Side-chain swaps in a minibinder against a universal stress protein

The target was a universal stress protein family protein from Natranaerovirga, or possibly one domain of it.

Target sequence: MKKKVLVCITIQENSLRLIKEGSSLASSQDAEFHILHVEKGMSIFDQEGSVSVLEKLFELGKELGGEIHFISDQDVVGRIVKMTRDLEITHLIIGQTMENKVKRLLKKDMNNRLVTSLDNIEIVVMDRYNN

The site combined a loop, the strands beside it and two helical stretches, with hydrophobic side chains bordered by mostly acidic ones. A 94-residue helical minibinder faced it with its first and third helices.

Starting binder sequence: DEEDVEEIKELMQELLSALIMFLINFRFGLRSDPDSDSKKRLKELFEEAKKKLRKKYKKIKKLIRKVGKDAEEIQKKVDKMWDSFIKHIEKKLQ

The binder's first helix ran from target Met42 and Ser72, across Ile44, Phe45 and Phe70, to a target helix bearing Glu55, Phe58, Glu59 and Lys62. Its third helix met target Met42, Phe45, Asp46, Val51 and Glu55. All structures and outcomes here were computed, not measured. Each round began from the baseline, meaning the best design so far.

1. The first round swapped binder lysine 9 to isoleucine and phenylalanine 28 to serine, both in the first helix. Lys9 had grazed target Met42, and Phe28 had rested against target Lys62. With these swaps, predicted binding stayed about level, and the baseline was kept. Ile9 still only brushed Met42, while Ser28 hydrogen-bonded to target Glu59 and Lys62. The new polar contacts may have made up for the lost ring.

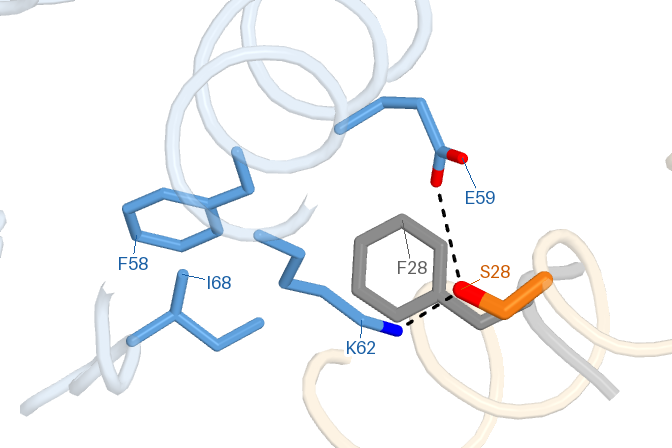
Phenylalanine 28 to serine, with the old side chain gray, the new one orange, and target Phe58, Glu59, Lys62 and Ile68 blue. Dashes in these pictures mark polar contacts in a single prediction; the text counts only contacts that most of the models share.

2. Binder methionine 21 went to phenylalanine, phenylalanine 28 to glutamine and lysine 92 to histidine. Met21 had lain along target Ile68, His69 and Phe70, Phe28 against Lys62, and Lys92 had formed a salt bridge with Glu55. The baseline remained the better predicted binder. Gln28 hydrogen-bonded to Lys62, but Phe21 found no stable contact and His92 only grazed target Ser52. Losing both the strand packing and a charge pair could explain the decline.

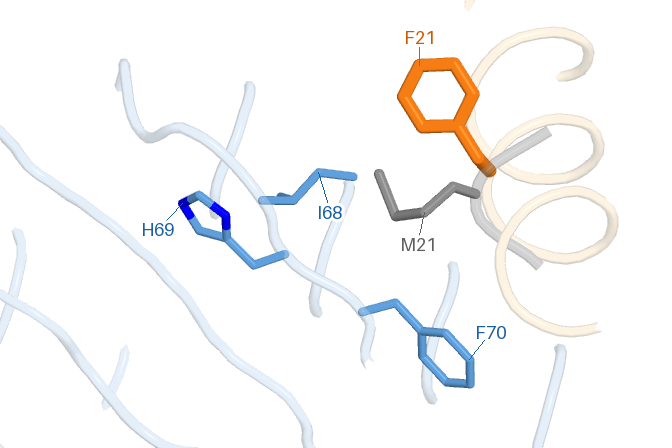
Methionine 21 to phenylalanine, beside target Ile68, His69 and Phe70.

3. In the binder's first helix, glutamine 13 went to leucine and leucine 16 to histidine. Gln13 had touched target Met42 and Ser72, and Leu16 had touched Met42, Ile44 and Phe45. These swaps reinforced the modelled interaction, and both entered the baseline. Leu13 added target Gly41 to its contacts. His16 kept the leucine's partners, reached target Phe70, and hydrogen-bonded to Ser72 and the Ile44 backbone. Histidine probably suited this spot because its ring can pack while satisfying polar groups, though neither swap was tested alone.

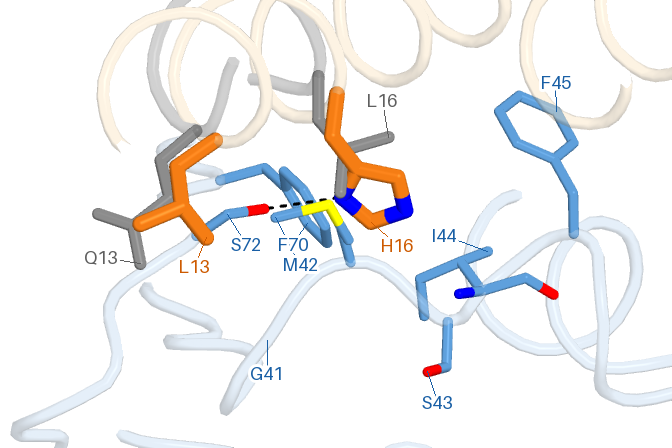
Leucine 16 to histidine and glutamine 13 to leucine, with target Gly41 through Phe45, Phe70 and Ser72.

4. This round swapped binder arginine 27 to lysine, phenylalanine 28 to leucine and lysine 77 to glutamate. Arg27 had paired with target Glu55 and Glu59. In this baseline, Phe28 had touched target Phe58, Glu59, Lys62 and Ile68, and Lys77 had touched Met42. Predicted recognition was better in the variant, so all three swaps were carried forward. Lys27 kept both salt bridges and also lay against Glu59, Leu28 touched only Glu59, and Glu77 had no lasting contact. Binder His16 gained a hydrogen bond to the Met42 backbone. A closer fit around Glu59 may have helped, but no single swap could be credited.

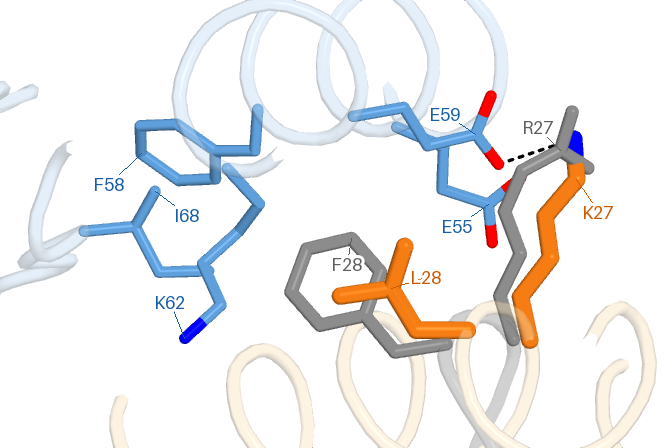
Arginine 27 to lysine and phenylalanine 28 to leucine, facing target Glu55, Phe58, Glu59, Lys62 and Ile68.

5. Binder serine 17 went to threonine, leucine 28 to serine and serine 84 to lysine. Ser17 had hydrogen-bonded to the target's Ser72 backbone, Leu28 had leaned on Glu59, and Ser84 on Phe45. With these swaps, predicted binding fell sharply. Thr17 kept its bond and touched target Phe70, Ser28 bonded to Lys62, and Lys84 to the Phe45 backbone. However, binder His88 lost its packing with Phe45, as did binder Arg31 with Glu59. The long lysine may have disturbed the third helix's fit around Phe45, adding to any cost of removing the leucine.

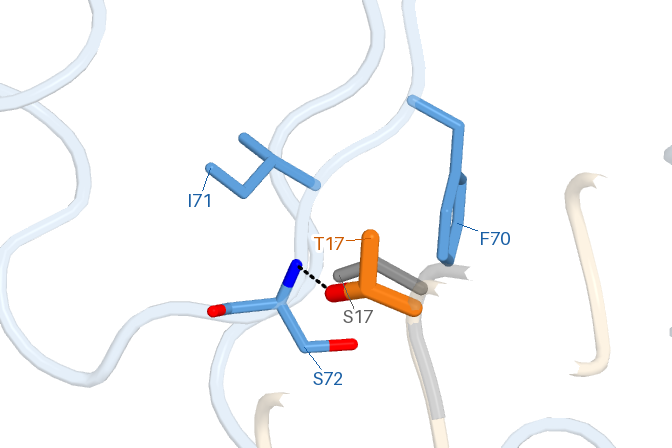
Serine 17 to threonine, beside target Phe70, Ile71 and Ser72.

6. Binder serine 17 to threonine was paired with arginine 54 to lysine. Ser17 had bonded to the target's Ser72 backbone, while Arg54, in the second helix, had no regular partner on the target. The variant roughly matched the baseline in predicted binding and was not adopted. Thr17 preserved the bond and met target Phe70, which binder His16 stopped touching. This apparently even trade suggested that threonine alone had not caused the previous drop.

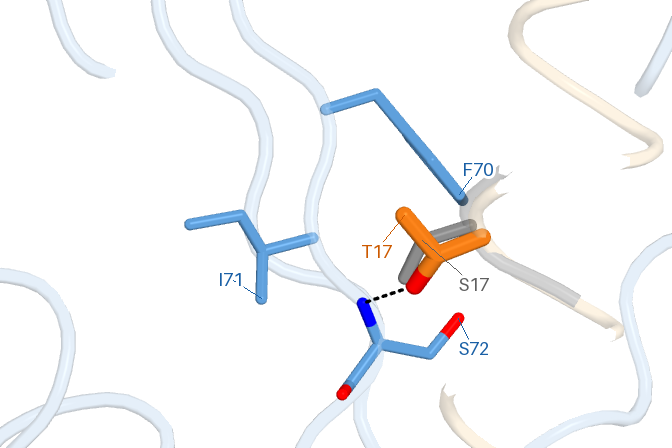
Serine 17 to threonine, along target Phe70, Ile71 and Ser72.

7. The swaps were binder isoleucine 20 to threonine, lysine 50 to arginine and methionine 81 to isoleucine. Ile20 had sat among target Ile44, Phe45 and Phe70, Met81 had spanned Met42 and Phe45, and Lys50 had no stable contact. Together, the changes undermined the predicted interaction. Thr20 and Ile81 both lost Phe45, Arg50 remained uninvolved, and binder Lys27 lost its bridge to target Glu59. Shorter side chains, one of them polar, probably covered the hydrophobic patch less well.

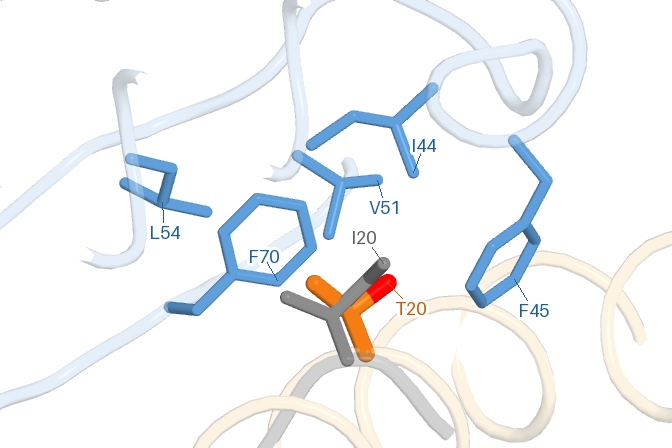
Isoleucine 20 to threonine, among target Ile44, Phe45, Val51, Leu54 and Phe70.

8. Binder isoleucine 24 went to valine and lysine 80 to histidine. Ile24 had contacted target Leu54, Glu55, Phe58 and Ile68, and Lys80 had formed a salt bridge with Asp46. Predicted recognition was essentially intact, and the baseline stood. Val24 retained Phe58 and Ile68, and His80 hydrogen-bonded to Asp46. Each replacement seemed to preserve enough of the original role, one hydrophobic and the other polar.

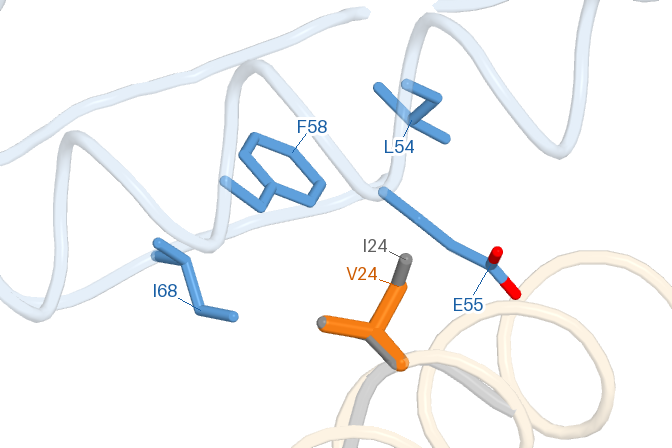
Isoleucine 24 to valine, with target Leu54, Glu55, Phe58 and Ile68.

9. This round combined binder serine 17 to threonine with leucine 28 to serine. The old residues had met the target's Ser72 backbone and Glu59, respectively. With this pair, predicted binding went down. Thr17 behaved as before, while Ser28 left Glu59 for a hydrogen bond to target Lys62, and binder Arg31 no longer lay against Glu59. Since threonine had been tolerated in round 6, Ser28 was the likely cause. Its neutral showing in round 1 had been against phenylalanine, which may have fitted less well than leucine.

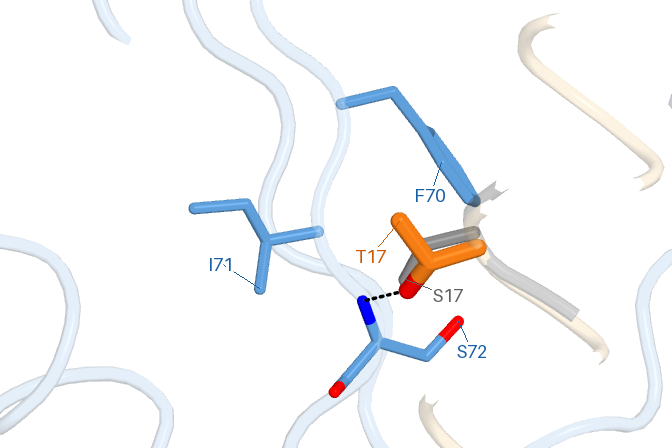
Serine 17 to threonine, near target Phe70, Ile71 and Ser72.

10. Binder lysine 9 went to isoleucine, serine 17 to threonine and methionine 81 to isoleucine. Lys9 had skimmed target Met42, Ser17 had bonded to the Ser72 backbone, and Met81 had covered Met42 and Phe45. The baseline was by far the better predicted binder. Ile9 grazed target Gln74, Thr17 added Phe70, and Ile81 kept both partners, but binder His16 lost its bond to the Ile44 backbone. These small shifts did not explain so large a drop, although Ile81 had now appeared in two weakened predictions.

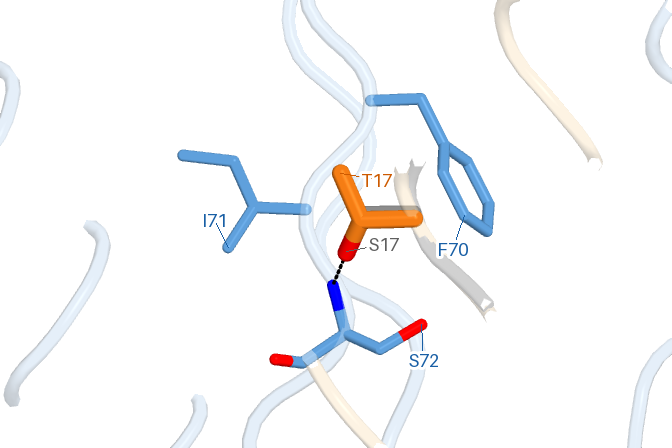
Serine 17 to threonine, opposite target Phe70, Ile71 and Ser72.

11. The round swapped binder lysine 27 to tyrosine, lysine 80 to glycine and lysine 92 to phenylalanine. All had formed salt bridges: Lys27 with target Glu55 and Glu59, Lys80 with Asp46, and Lys92 with Glu55. The swaps severely undermined the predicted interaction. The variant could not be placed reliably on the target, so its contacts were unknown. Removing three positive charges opposite an acidic surface was a plausible cause, and glycine may also have loosened the third helix.

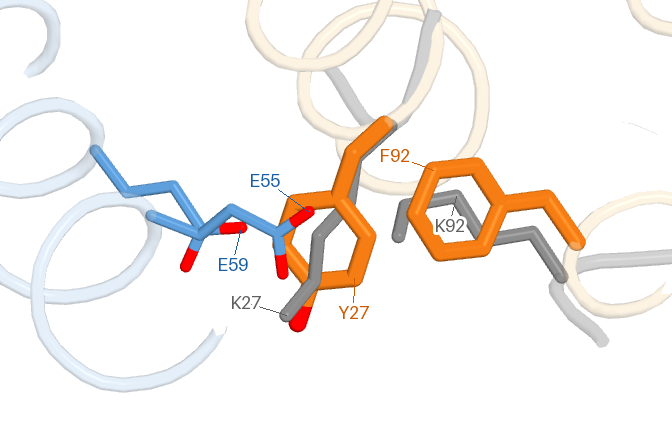
Lysine 27 to tyrosine and lysine 92 to phenylalanine, overlaid on the earlier design's pose beside target Glu55 and Glu59.

12. Binder leucine 13 went to asparagine, histidine 16 to phenylalanine and isoleucine 24 to leucine. Leu13 had touched target Gly41, Met42, Ser72 and Asp73. His16 had bonded to Ser72 and the Met42 and Ile44 backbones, and Ile24 had met Leu54, Glu55, Phe58 and Ile68. Predicted recognition was much poorer. Asn13 kept only Ser72, Leu24 lost Ile68, and binder Lys27 parted from target Glu59. Phe16 packed much as histidine had but offered no hydrogen bonds, suggesting that a ring alone was insufficient, though the other swaps may have shared the blame.

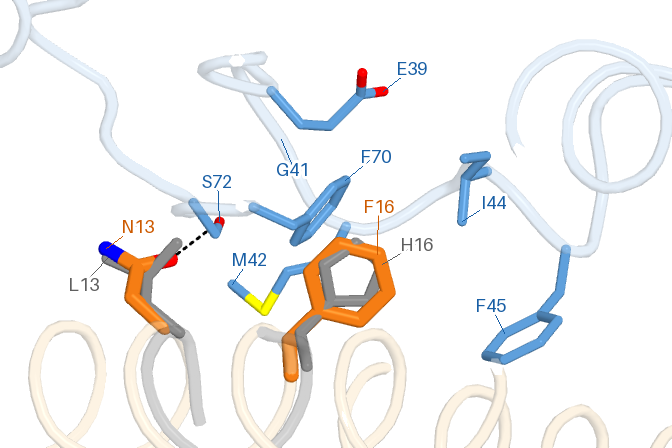
Histidine 16 to phenylalanine and leucine 13 to asparagine, with target Gly41, Met42, Ile44, Phe45, Phe70 and Ser72.

13. Binder serine 32 to lysine accompanied lysine 80 to histidine. Ser32, in a loop, had no lasting target contact, and Lys80 had paired with target Asp46. With these swaps, predicted binding hardly moved, and the baseline was retained. Lys32 found no partner, while His80 again hydrogen-bonded to Asp46. A hydrogen bond there appeared to serve about as well as a salt bridge.

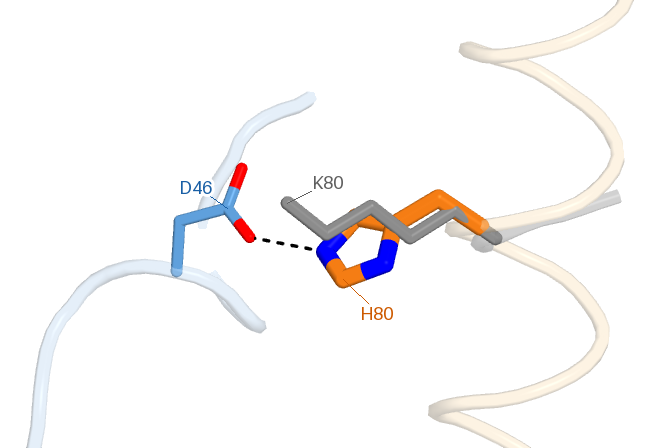
Lysine 80 to histidine, beside target Asp46.

14. Binder glutamate 6 went to glutamine and serine 17 to threonine. Glu6 had no stable target contact, and Ser17 had bonded to the target's Ser72 backbone. The baseline was about matched in computed binding and stayed in place. Gln6 remained uninvolved, and Thr17 kept the bond while again taking over target Phe70 from binder His16. Either small hydroxyl side chain seemed adequate.

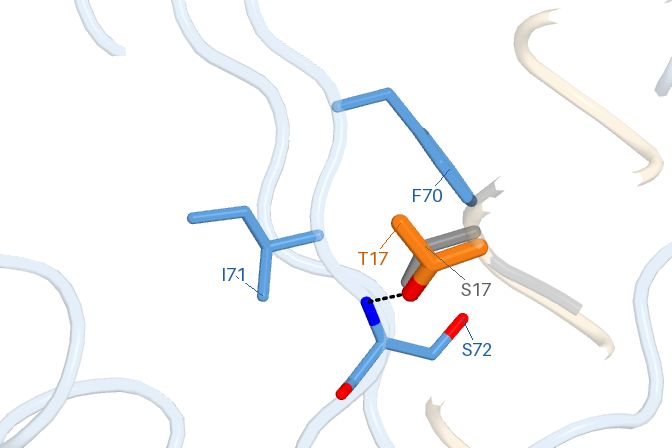
Serine 17 to threonine, facing target Phe70, Ile71 and Ser72.

15. The swaps were binder histidine 16 to tryptophan, isoleucine 20 to tryptophan and arginine 31 to histidine. His16 and Ile20 had shared target Ile44, Phe45 and Phe70, and Arg31 had formed salt bridges with Glu59 and Glu63. These changes greatly weakened the modelled interaction. No dependable arrangement of the complex emerged. Two bulky rings a helical turn apart may have overfilled the centre, while the mostly uncharged His31 would have been a poor substitute for arginine.

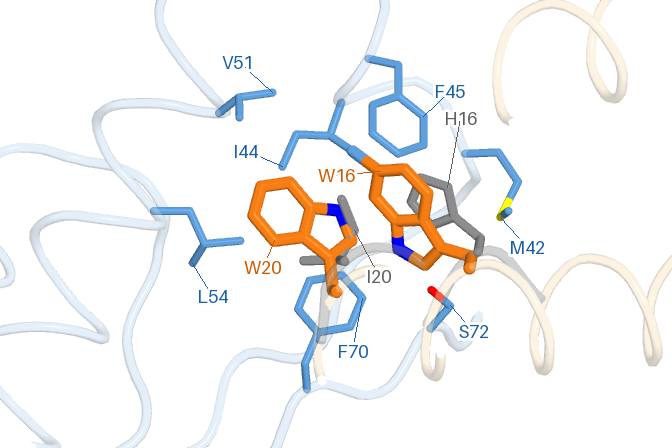
Histidine 16 to tryptophan and isoleucine 20 to tryptophan, with target Met42, Ile44, Phe45, Val51, Leu54, Phe70 and Ser72.

16. Binder leucine 28 went to serine, glutamate 77 to leucine and lysine 80 to histidine. Leu28 had rested on target Glu59, Lys80 had paired with Asp46, and Glu77 had no regular partner. Predicted recognition was poorer in this variant. Ser28 and binder Asn25 bonded to target Lys62, Leu77 brushed Met42, and His80 bonded to Asp46. Because His80 had been tolerated twice, suspicion again fell on losing Leu28, although Leu77 could not be excluded.

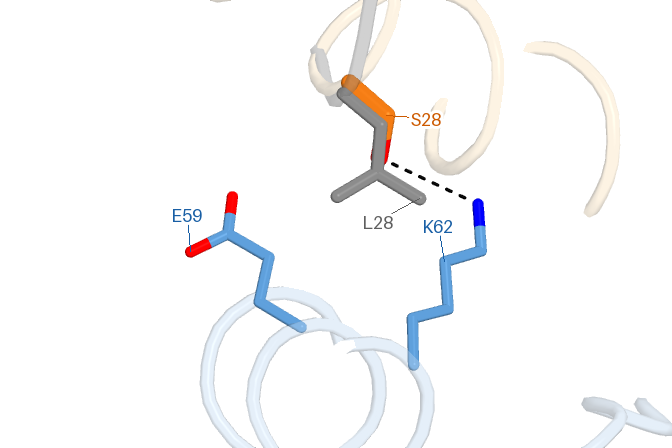
Leucine 28 to serine, beside target Glu59 and Lys62.

17. This round swapped binder leucine 13 to phenylalanine, isoleucine 20 to phenylalanine and isoleucine 24 to leucine. Leu13 had met target Gly41, Met42, Ser72 and Asp73; Ile20 had met Ile44, Phe45 and Phe70; and Ile24 had met Leu54, Glu55, Phe58 and Ile68. Predicted binding stayed about the same, and the baseline held. Phe13 added target Gln74, and Phe20 reached Val51, Leu54 and Phe58. However, Leu24 lost Leu54 and Ile68, and binder Met81 lost Phe45. The larger rings apparently redistributed the packing without improving it.

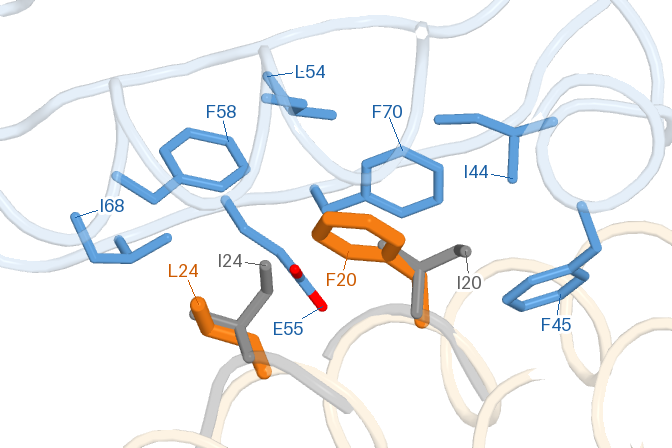
Isoleucine 20 to phenylalanine and isoleucine 24 to leucine, among target Ile44, Phe45, Leu54, Glu55, Phe58, Ile68 and Phe70.

18. Binder arginine 31 went to lysine, lysine 80 to asparagine and methionine 81 to glutamine. Arg31 had bridged target Glu59 and Glu63, Lys80 had paired with Asp46, and Met81 had covered Met42 and Phe45. The swaps undermined the predicted interaction. Lys31 kept only Glu59, Asn80 had no stable partner, and Gln81 kept only Met42. Binder His16 also lost its bond to the target's Ile44 backbone, and Lys27 its bridge to Glu59. Reduced charge pairing and thinner hydrophobic cover may both have contributed.

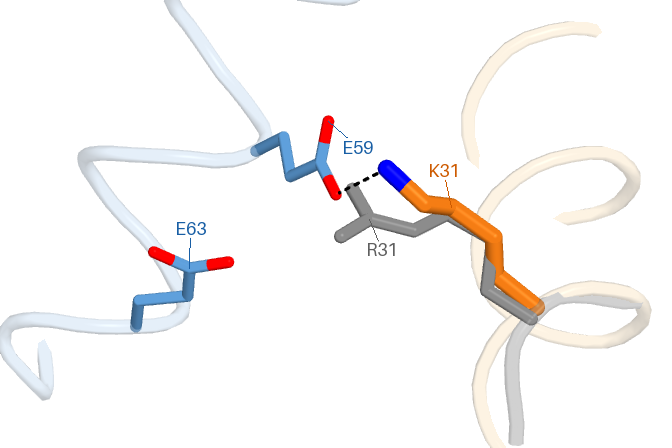
Arginine 31 to lysine, facing target Glu59 and Glu63.

The best design overall came from round 4. It carried glutamine 13 to leucine, leucine 16 to histidine, arginine 27 to lysine, phenylalanine 28 to leucine and lysine 77 to glutamate. It was predicted to bind far better than the starting design, with a confidently modelled interface.

Final binder sequence: DEEDVEEIKELMLELHSALIMFLINFKLGLRSDPDSDSKKRLKELFEEAKKKLRKKYKKIKKLIRKVGKDAEEIQKEVDKMWDSFIKHIEKKLQ

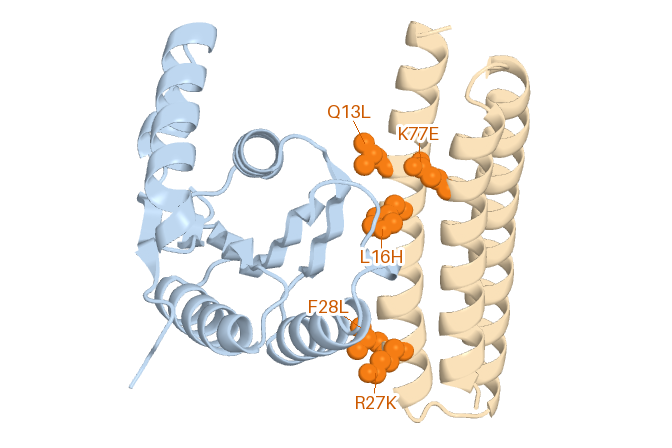
The whole final complex, with the target pale blue, the binder pale orange and side chains that differ from the start as orange spheres.

The predictions favored a binder that covered the target's hydrophobic patch while satisfying the polar groups beside it. Binder His16 did both, hydrogen-bonding to target Ser72 and the Met42 and Ile44 backbones, with leucine nearby at binder position 13 and serine or threonine at 17. Hydrophobic side chains were favored at binder positions 20, 21, 24 and 81, with some freedom of size at 20 and 24 and methionine retained at 21 and 81. Binder Leu23, Ser84 and His88 completed the cover over target Phe45.

Along the acidic border, the predictions favored positive charges at binder positions 27, 31 and 92, leucine at 28, and lysine or histidine at 80. They disfavored combinations that stripped away those charges, put tryptophans at 16 and 20, removed the hydrogen bonding at 16, or placed lysine at 84. Variants that traded Leu13, Ile20, Leu28 or Met81 for a polar residue also fared worse. Because every round combined swaps, each of these single-position preferences remained an inference.